Q: The target is the BTB domain of Xenopus laevis inhibitor of Bruton tyrosine kinase: HDVTFQVGTKIFPAHKYILALRCDFFSKLFSSGEINSLDFPEVHQKGEDAAGCDLFVIEKIPPELFSHVLQFIYSDTCDMLL

The starting binder is a nanobody, numbered sequentially along its chain: QVQLQESGGGLVQAGDSLRLSCTTSGSSLSNYVMGWFRQAPGEEREFGASINMGGITTYADSVKGRFTISRDNAKNTVYLQMNSLKAEDTAVYYCAALGATKNGLDLGNLYWGQGTQVTVSS

The predicted pose of the binder on its target:
């Protein structure tokens, strides 16, 4: 809703506070505004989308695998790999 | 440093079943989203099936009901059970692993195996 991931041809709208609450990587990303290329080298911020959400492009990762990461973060309180 | 090795491919007849295995080394499988992809000659690599760390699975429409992905984290192995095989399933099958956290893991890093050939004759 306030951030969008573009993965290949697929678009994944998301909520920064959920991602940051449940995943240390996103907590750092959204609090500092920096991307550590060694930790997640395929993610590139590309400004904002048409709705004014921060836009991140993820390269070379299949959207079918990436969607599992997001779904796991959103779908329960289970600590995916934190 | 995740290394993936597929096995179990071969030549089978249409209607047969075949089980592929993908064994990981260098890291625990439990920290990865795992998937199977396939590539026929002259075509792009195509998604087949995926399984996340909690056991949730997703399948391409072309294989739903015929293929089953599963994982055995104790053996660092992911399986693809392929039933009711068709000639159109002929491809090189690749195992993939996507890191999902930064706690000693390759968050966002994608690893591929070398592939195993599956040939389905009619």
């Amino acid at each position: 809703h306030d951030v969008t991931f573009q993965v290949g041809t697929k678009i994944f709208p998301a909520h920064k506070y959920i991602l940051a609450l449940r995943c240390d990587f996103f907590s750092k990303l959204f609090s500092s505004g920096e991307i550590n290329s060694l930790d997640f080298p395929e993610v590139h911020q590309k400004g904002e989308d048409a709705a004014g959400c921060d836009l991140f492009v993820i390269e070379k990762i299949p959207p079918e695998l990436f969607s599992h990461v997001l779904q796991f973060i959103y779908s329960d309180t289970c600590d995916m790999l934190l | 440093q995740v290394q993936l090795q597929e096995s179990g491919g071969g030549l089978v007849q249409a209607g047969d079943s075949l089980r592929l295995s993908c064994t990981t080394s260098g890291s625990s499988l439990s920290n990865y989203v795992m998937g199977w992809f396939r590539q026929a000659p002259g075509e792009e690599r195509e998604f087949g099936a995926s399984i996340n760390m909690g056991g949730i699975t997703t399948y391409a429409d072309s294989v739903k009901g015929r293929f089953t992905i599963s994982r055995d984290n104790a053996k660092n192995t992911v399986y693809l059970q392929m039933n009711s095989l068709k000639a159109e399933d002929t491809a090189v099958y690749y195992c993939a692993a996507l890191g999902a956290t930064k706690n000693g893991l390759d968050l966002g890093n994608l690893y591929w195996g070398q592939g195993t050939q599956v040939t389905v004759s009619s």

A: All structures and binding changes here are computed predictions, not lab measurements.

Q: The first step is S30→D, at a binder CDR1 serine with no steady target contact. Is that bad news for binding?

A: Neither good nor bad, the prediction says. The aspartate finds no lasting partner either, and the starting design remains the template.

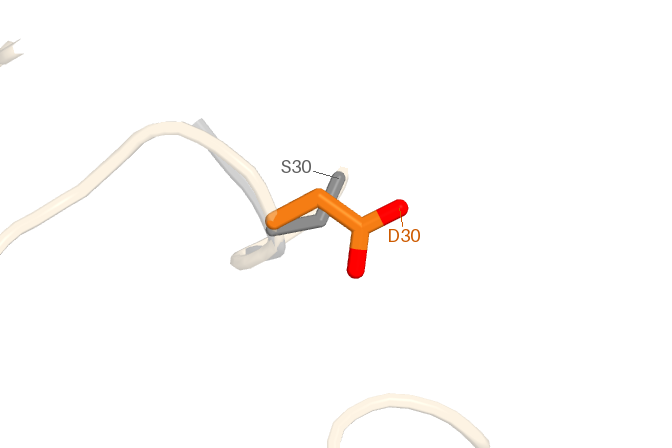
Close-up of S30→D, old side chain gray and new one orange, with no target residue (blue in close-ups) near enough to draw. Only one of the repeated predictions is pictured each time, with dashes for its possible hydrogen bonds; the text goes by what most predictions agree on, which may be fewer bonds.

Q: Binder G35, in CDR1, only grazes target L65. What is the expected outcome of G35→W?

A: Probably unchanged binding, so the template stays. The tryptophan packs against L65 and the pose shifts. Binder F47, L105 and L107 gain contacts with target H68, F72 and F26 respectively, while binder V33, S50 and N52 lose theirs with H68. The gains and losses may cancel.

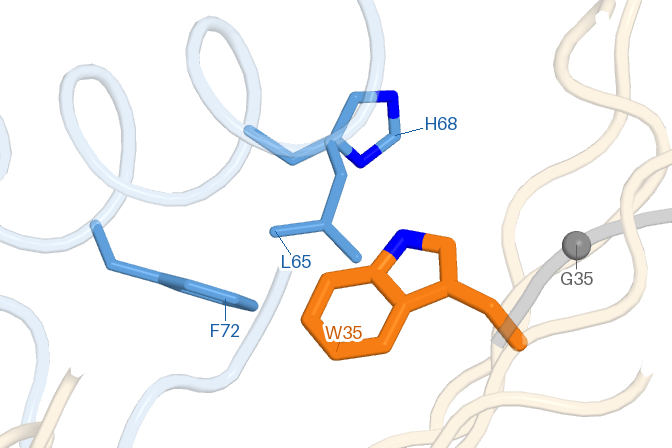
G35→W with target L65, H68 and F72.

Q: Would N31→Q, at a CDR1 asparagine with no stable contact, hurt how the binder sticks?

A: No, likely no real effect is predicted. The longer amide still doesn't engage the target, and the mutation is dropped.

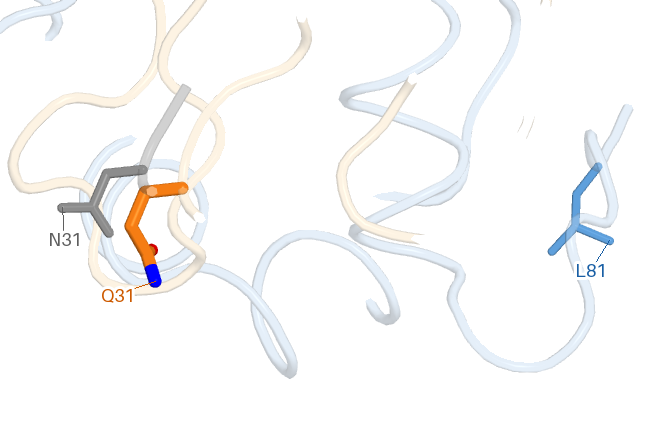
N31→Q with target L81.

Q: Binder I51, in CDR2, just brushes target H68. Does I51→F make a weaker binder?

A: Not weaker, just equivalent, as modelled. The ring has no consistent target contact, so its extra surface probably goes unused. The template keeps isoleucine.

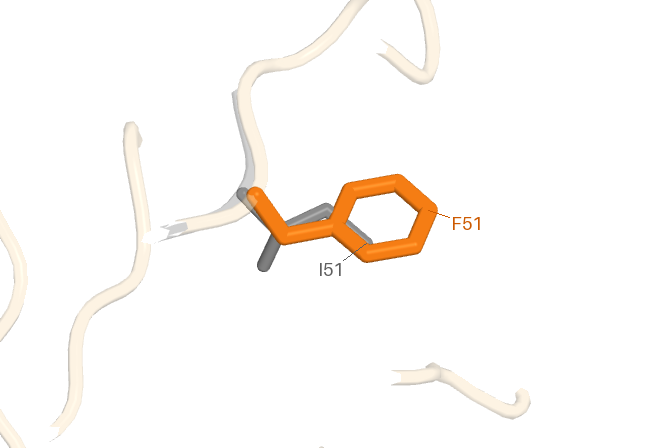
I51→F, with no target residue close enough to draw.

Q: Binder L107, in CDR3, rests against target F25. Would L107→E help or hurt the interaction?

A: Neither, really, by the prediction, and leucine stays. The variant can't be placed reliably on the target, so contacts don't explain why a charge is tolerated.

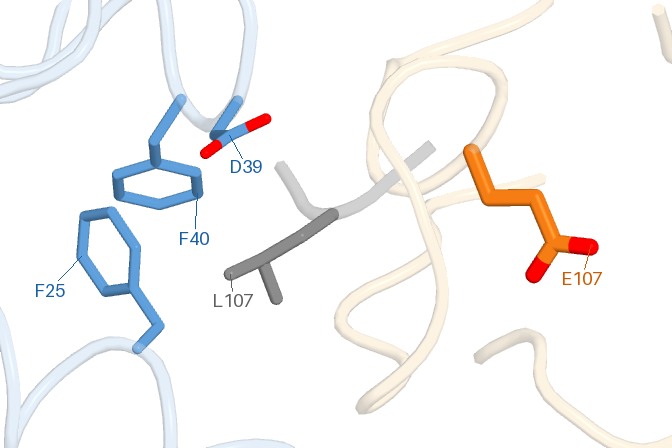
L107→E laid onto the earlier design's pose, with target F25, D39 and F40.

Q: Binder L98, also in CDR3, packs against target I61 and L65. In which direction does L98→F move binding?

A: No directional change is computed, and the template stands. The pose is uncertain, though one large hydrophobic side chain may simply substitute for another.

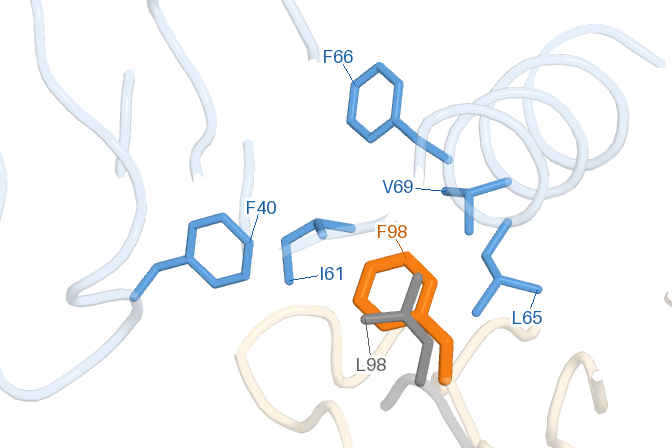
L98→F with target F40, I61, L65, F66 and V69.

Q: L107→R puts a positive charge where the binder's leucine meets target F25. Is that bad news?

A: No, it's predicted to be neutral, and it isn't kept. Again there is no dependable pose. With either charge tolerated, this leucine seems to contribute little to the present template.

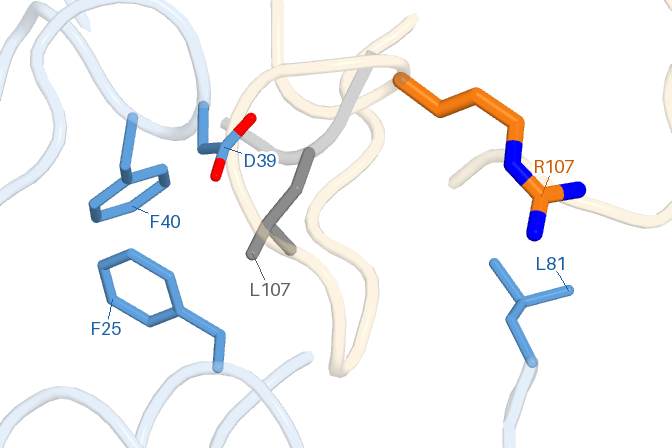
L107→R laid onto the earlier design's pose, with target F25, D39, F40 and L81.

Q: What is expected from L98→N, replacing the binder leucine that lies against target I61 and L65?

A: Probably diminished binding, so leucine stays. The pose is unresolved, but a shorter, polar amide would plausibly be a poor match for those nonpolar neighbours.

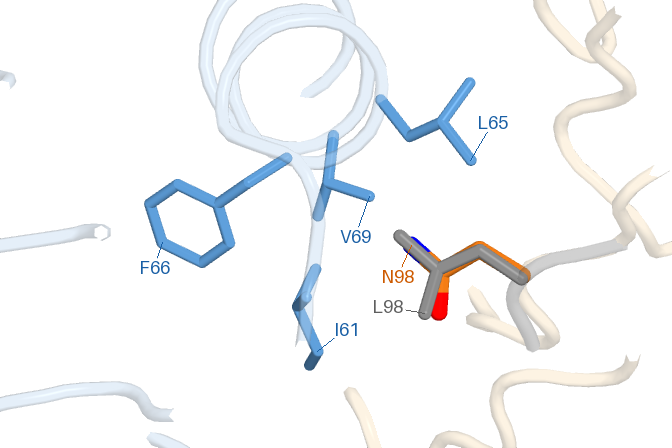
L98→N laid onto the earlier design's pose, with target I61, L65, F66 and V69.

Q: Binder G108, in CDR3, only skims target F40, E42 and I61. Would G108→L hurt binding?

A: No, it's predicted to help, actually, and this becomes the template. The pose shifts and the leucine nestles against target F25, I61, F66 and V69. Binder K102 also reaches target F72, while binder T58 loses its hydrogen bond to target H68. The leucine probably fills a hydrophobic hollow that glycine, lacking a side chain, cannot.

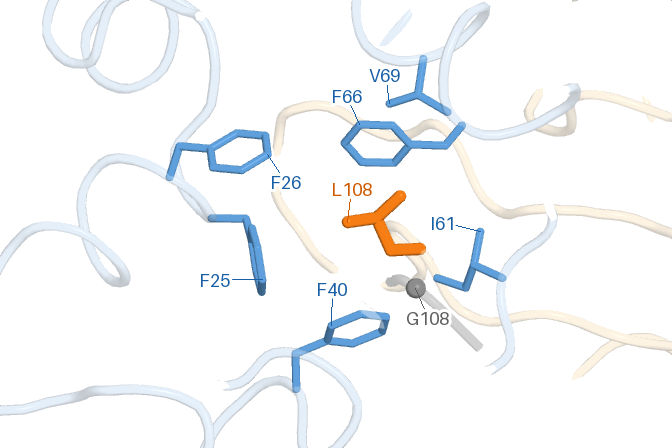
G108→L with target F25, F26, F40, I61, F66 and V69.

Q: With binder L108 against target F25, I61, F66 and V69, does L108→S make a weaker binder?

A: Yes, a weaker one in the prediction, so the template keeps leucine. Serine makes only glancing contact with target E42. In the shifted pose, binder L105 meets target V69 and binder L107 meets target I58 and I61, which apparently doesn't make up for the lost hydrophobic packing.

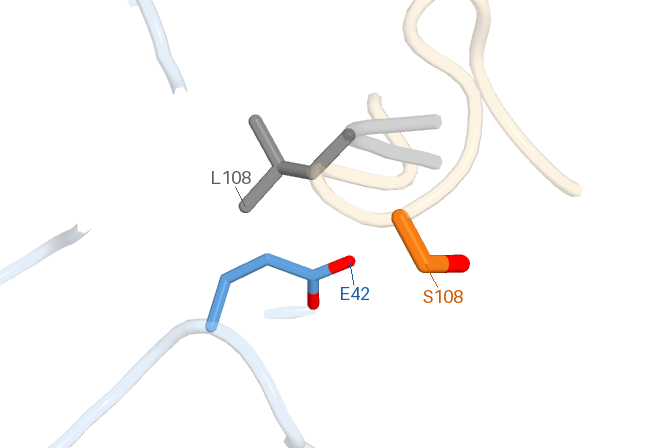
L108→S with target E42, the old binder laid onto the new pose.

Q: Binder L98 now touches target I61, L65 and V69. Would L98→E help or hurt?

A: Hurt, and by a large predicted margin, so it's discarded. No trustworthy pose emerges, but burying a carboxylate among nonpolar side chains is likely costly. That fits phenylalanine being tolerated here earlier and asparagine faring worse.

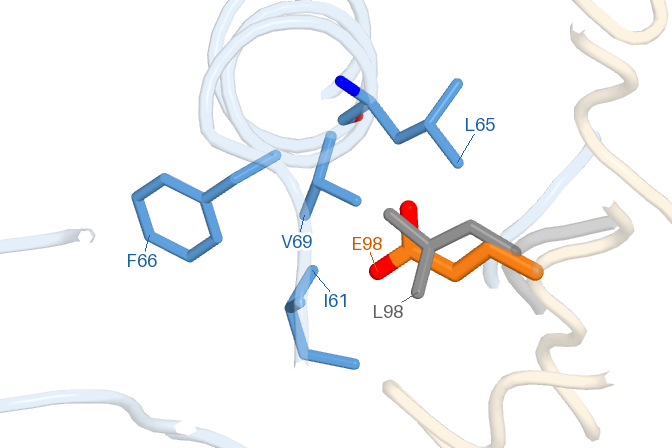
L98→E with target I61, L65, F66 and V69.

Q: Binder N52, in CDR2, sits against target H68. Which way does binding go with N52→Q?

A: Neither way, as computed. Glutamine touches the same histidine, so the extra length seems to add nothing. The template is unchanged.

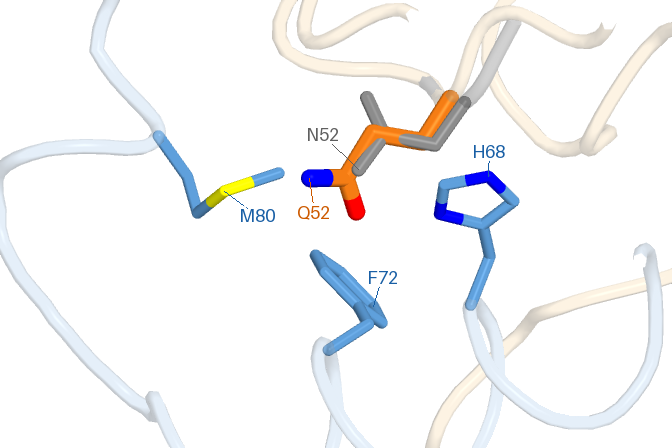
N52→Q with target H68, F72 and M80.

Q: Binder K102, in CDR3, leans on target F72. Is K102→V bad news for binding?

A: Neither good nor bad is the prediction, and lysine stays. Valine still touches F72, and its backbone hydrogen-bonds to that of target D24. Either side chain can offer nonpolar carbons to the ring, which may explain the tie.

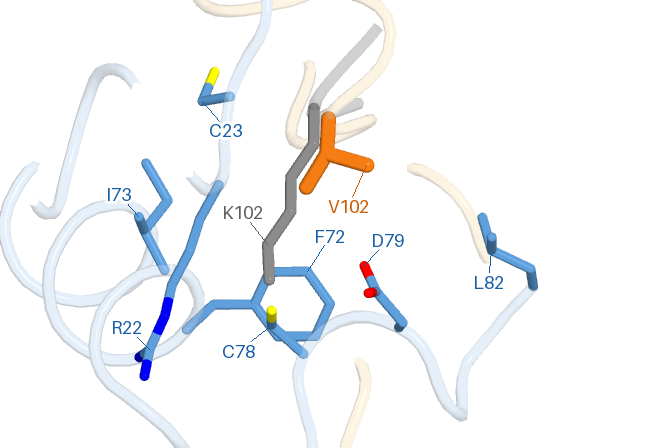
K102→V with nearby target residues, including C23, F72, I73 and D79.

Q: Binder L105, in CDR3, has no persistent target contact. What is the expected outcome of L105→D?

A: Probably improved binding, and it joins the template. The aspartate has no steady partner either, though binder N103 now touches target D24. Direct contacts don't explain the gain; aspartate may suit an exposed position or favor a useful loop shape.

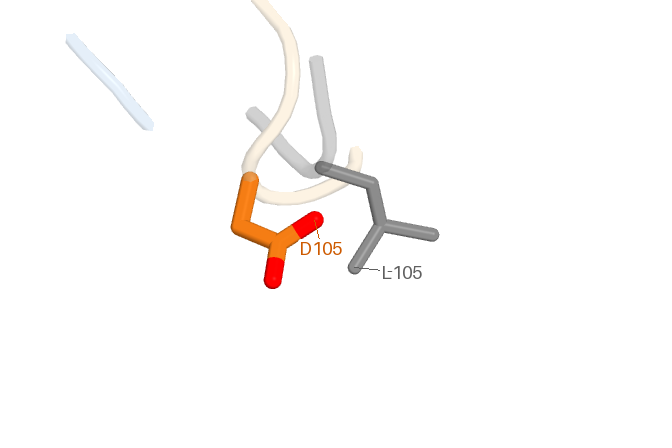
L105→D, with no target residue close enough to draw.

Q: Binder N109, in CDR3, has no firm contact in this template. Would N109→R hurt how it sticks?

A: No, it's expected to help, and it's carried forward. Arginine hydrogen-bonds to the backbone of target L38 and D39 and lies against target F40. Binder K102 gains target C23, while binder K102 and N103 lose contacts with target D24, and binder L108 loses target I61. Arginine's reach and hydrogen-bond donors probably outweigh those losses.

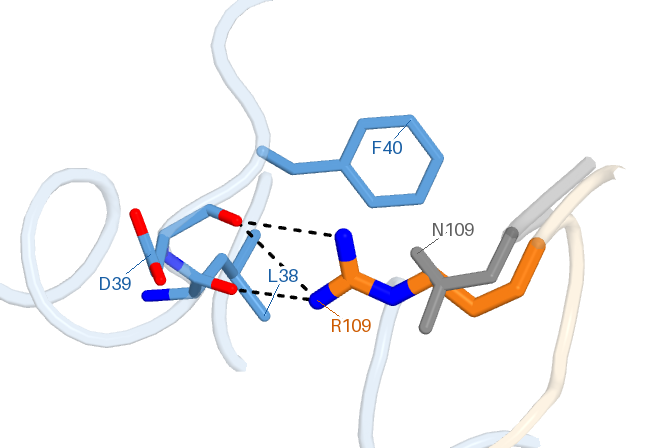
N109→R with target L38, D39 and F40.

Q: Does L98→V, shortening the binder side chain that touches target I61, L65 and V69, make a weaker binder?

A: Yes, weaker as modelled, so leucine is retained. Of those partners, valine keeps only L65. Elsewhere, binder K102 and N103 regain target D24, binder L107 gains target F26, and K102 leaves target C23. Being hydrophobic seems insufficient here without the length to span the patch.

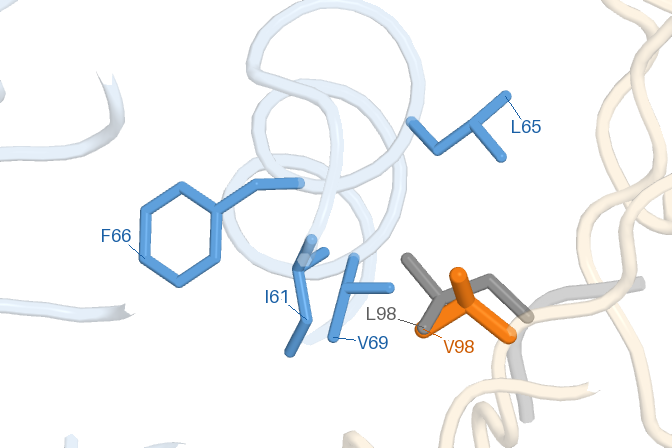
L98→V with target I61, L65, F66 and V69.

Q: Binder K102 now touches target C23 and forms a salt bridge with target D76. Would K102→D help or hurt?

A: Neither, really, in the prediction, and the template stands. Aspartate touches target C23 and D24 and hydrogen-bonds to the backbone of target D24 and F25, while binder L107 gains target F26. These may offset the lost salt bridge and the repulsion from nearby D24.

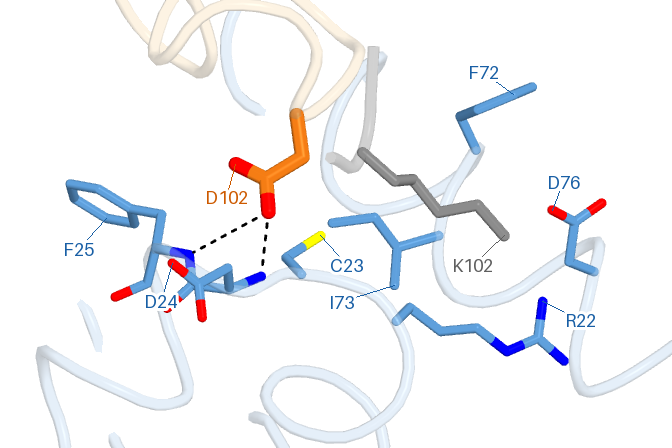
K102→D with nearby target residues, including C23, D24, F25 and D76.

Q: For G35→T, at the binder glycine that lightly touches target L65, what is the direction of any change?

A: Downward: predicted binding deteriorates sharply, and glycine stays. Without a reliable pose, the cause is unclear. Size alone is a poor explanation, since tryptophan is tolerated in the starting design. Threonine's branched shape may fit badly, or this template may leave less room to adjust.

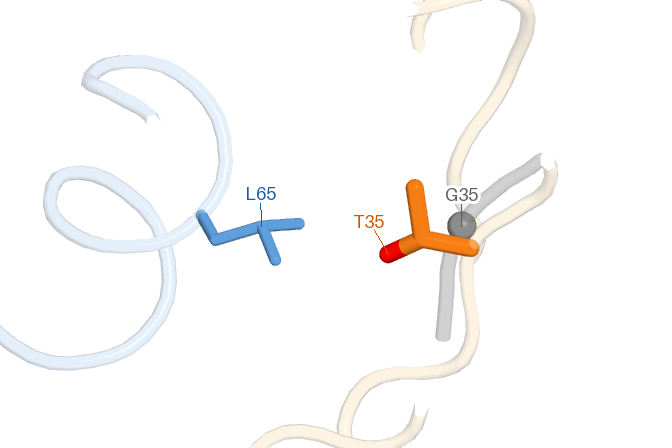
G35→T with target L65.

Q: Binder G54, in CDR2, makes no sustained target contact. Is G54→F bad news for binding?

A: No, the prediction is good news, and this becomes the template. The ring packs against target F72, T77 and L82. Binder T101 and K102 gain contact with target D79, and K102 hydrogen-bonds to the backbone of target T77 while leaving target C23. The ring probably helps by covering a largely nonpolar patch that glycine leaves open.

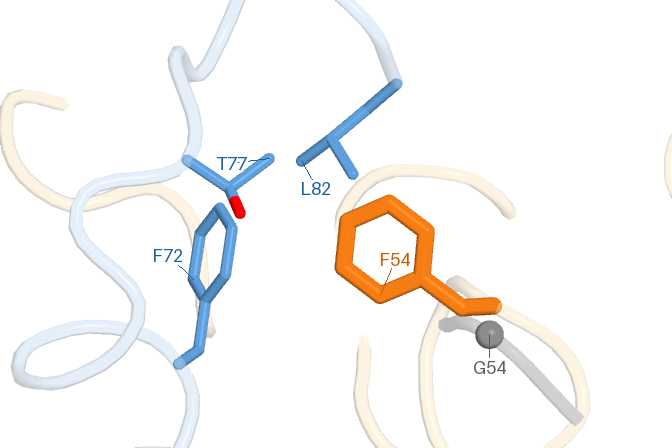
G54→F with target F72, T77 and L82.

Q: Which design is best overall?

A: The one carrying G54→F + L105→D + G108→L + N109→R. It has a confidently modelled interface and is predicted to bind far better than the start: QVQLQESGGGLVQAGDSLRLSCTTSGSSLSNYVMGWFRQAPGEEREFGASINMFGITTYADSVKGRFTISRDNAKNTVYLQMNSLKAEDTAVYYCAALGATKNGDDLLRLYWGQGTQVTVSS

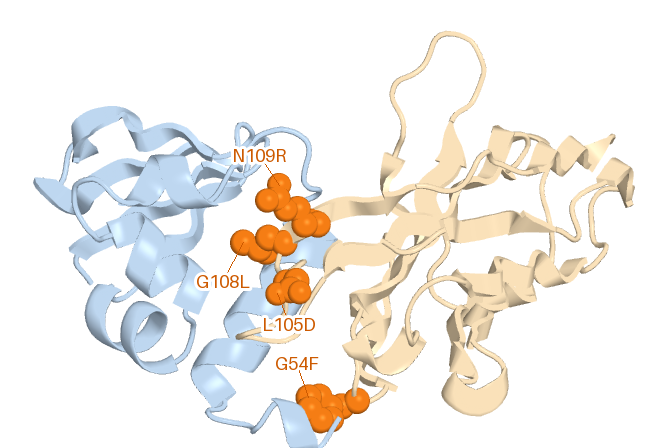
The whole final complex, target pale blue and binder pale orange, with side chains that differ from the start as orange spheres.

Q: What does this target want from a binder?

A: The predictions favor sizeable hydrophobic side chains at binder positions 98 and 108, covering target F25, F40, I61, L65, F66 and V69. Leucine suits both. Around that core, they favor phenylalanine at binder 54 against target F72, T77 and L82, arginine at 109 reaching the backbone of target L38 and D39, and aspartate over leucine at 105, seemingly for indirect reasons.

The modelled interface also has binder F37, L110 and W112 on target P62, and binder V33, S50 and N52 around target H68, though most of these are untested. Binder positions 30, 31, 51, 52, 102 and 107 tolerate the mutations tried, without gain. The predictions argue against a short, polar or acidic side chain at 98, glycine or serine at 108, and threonine at 35.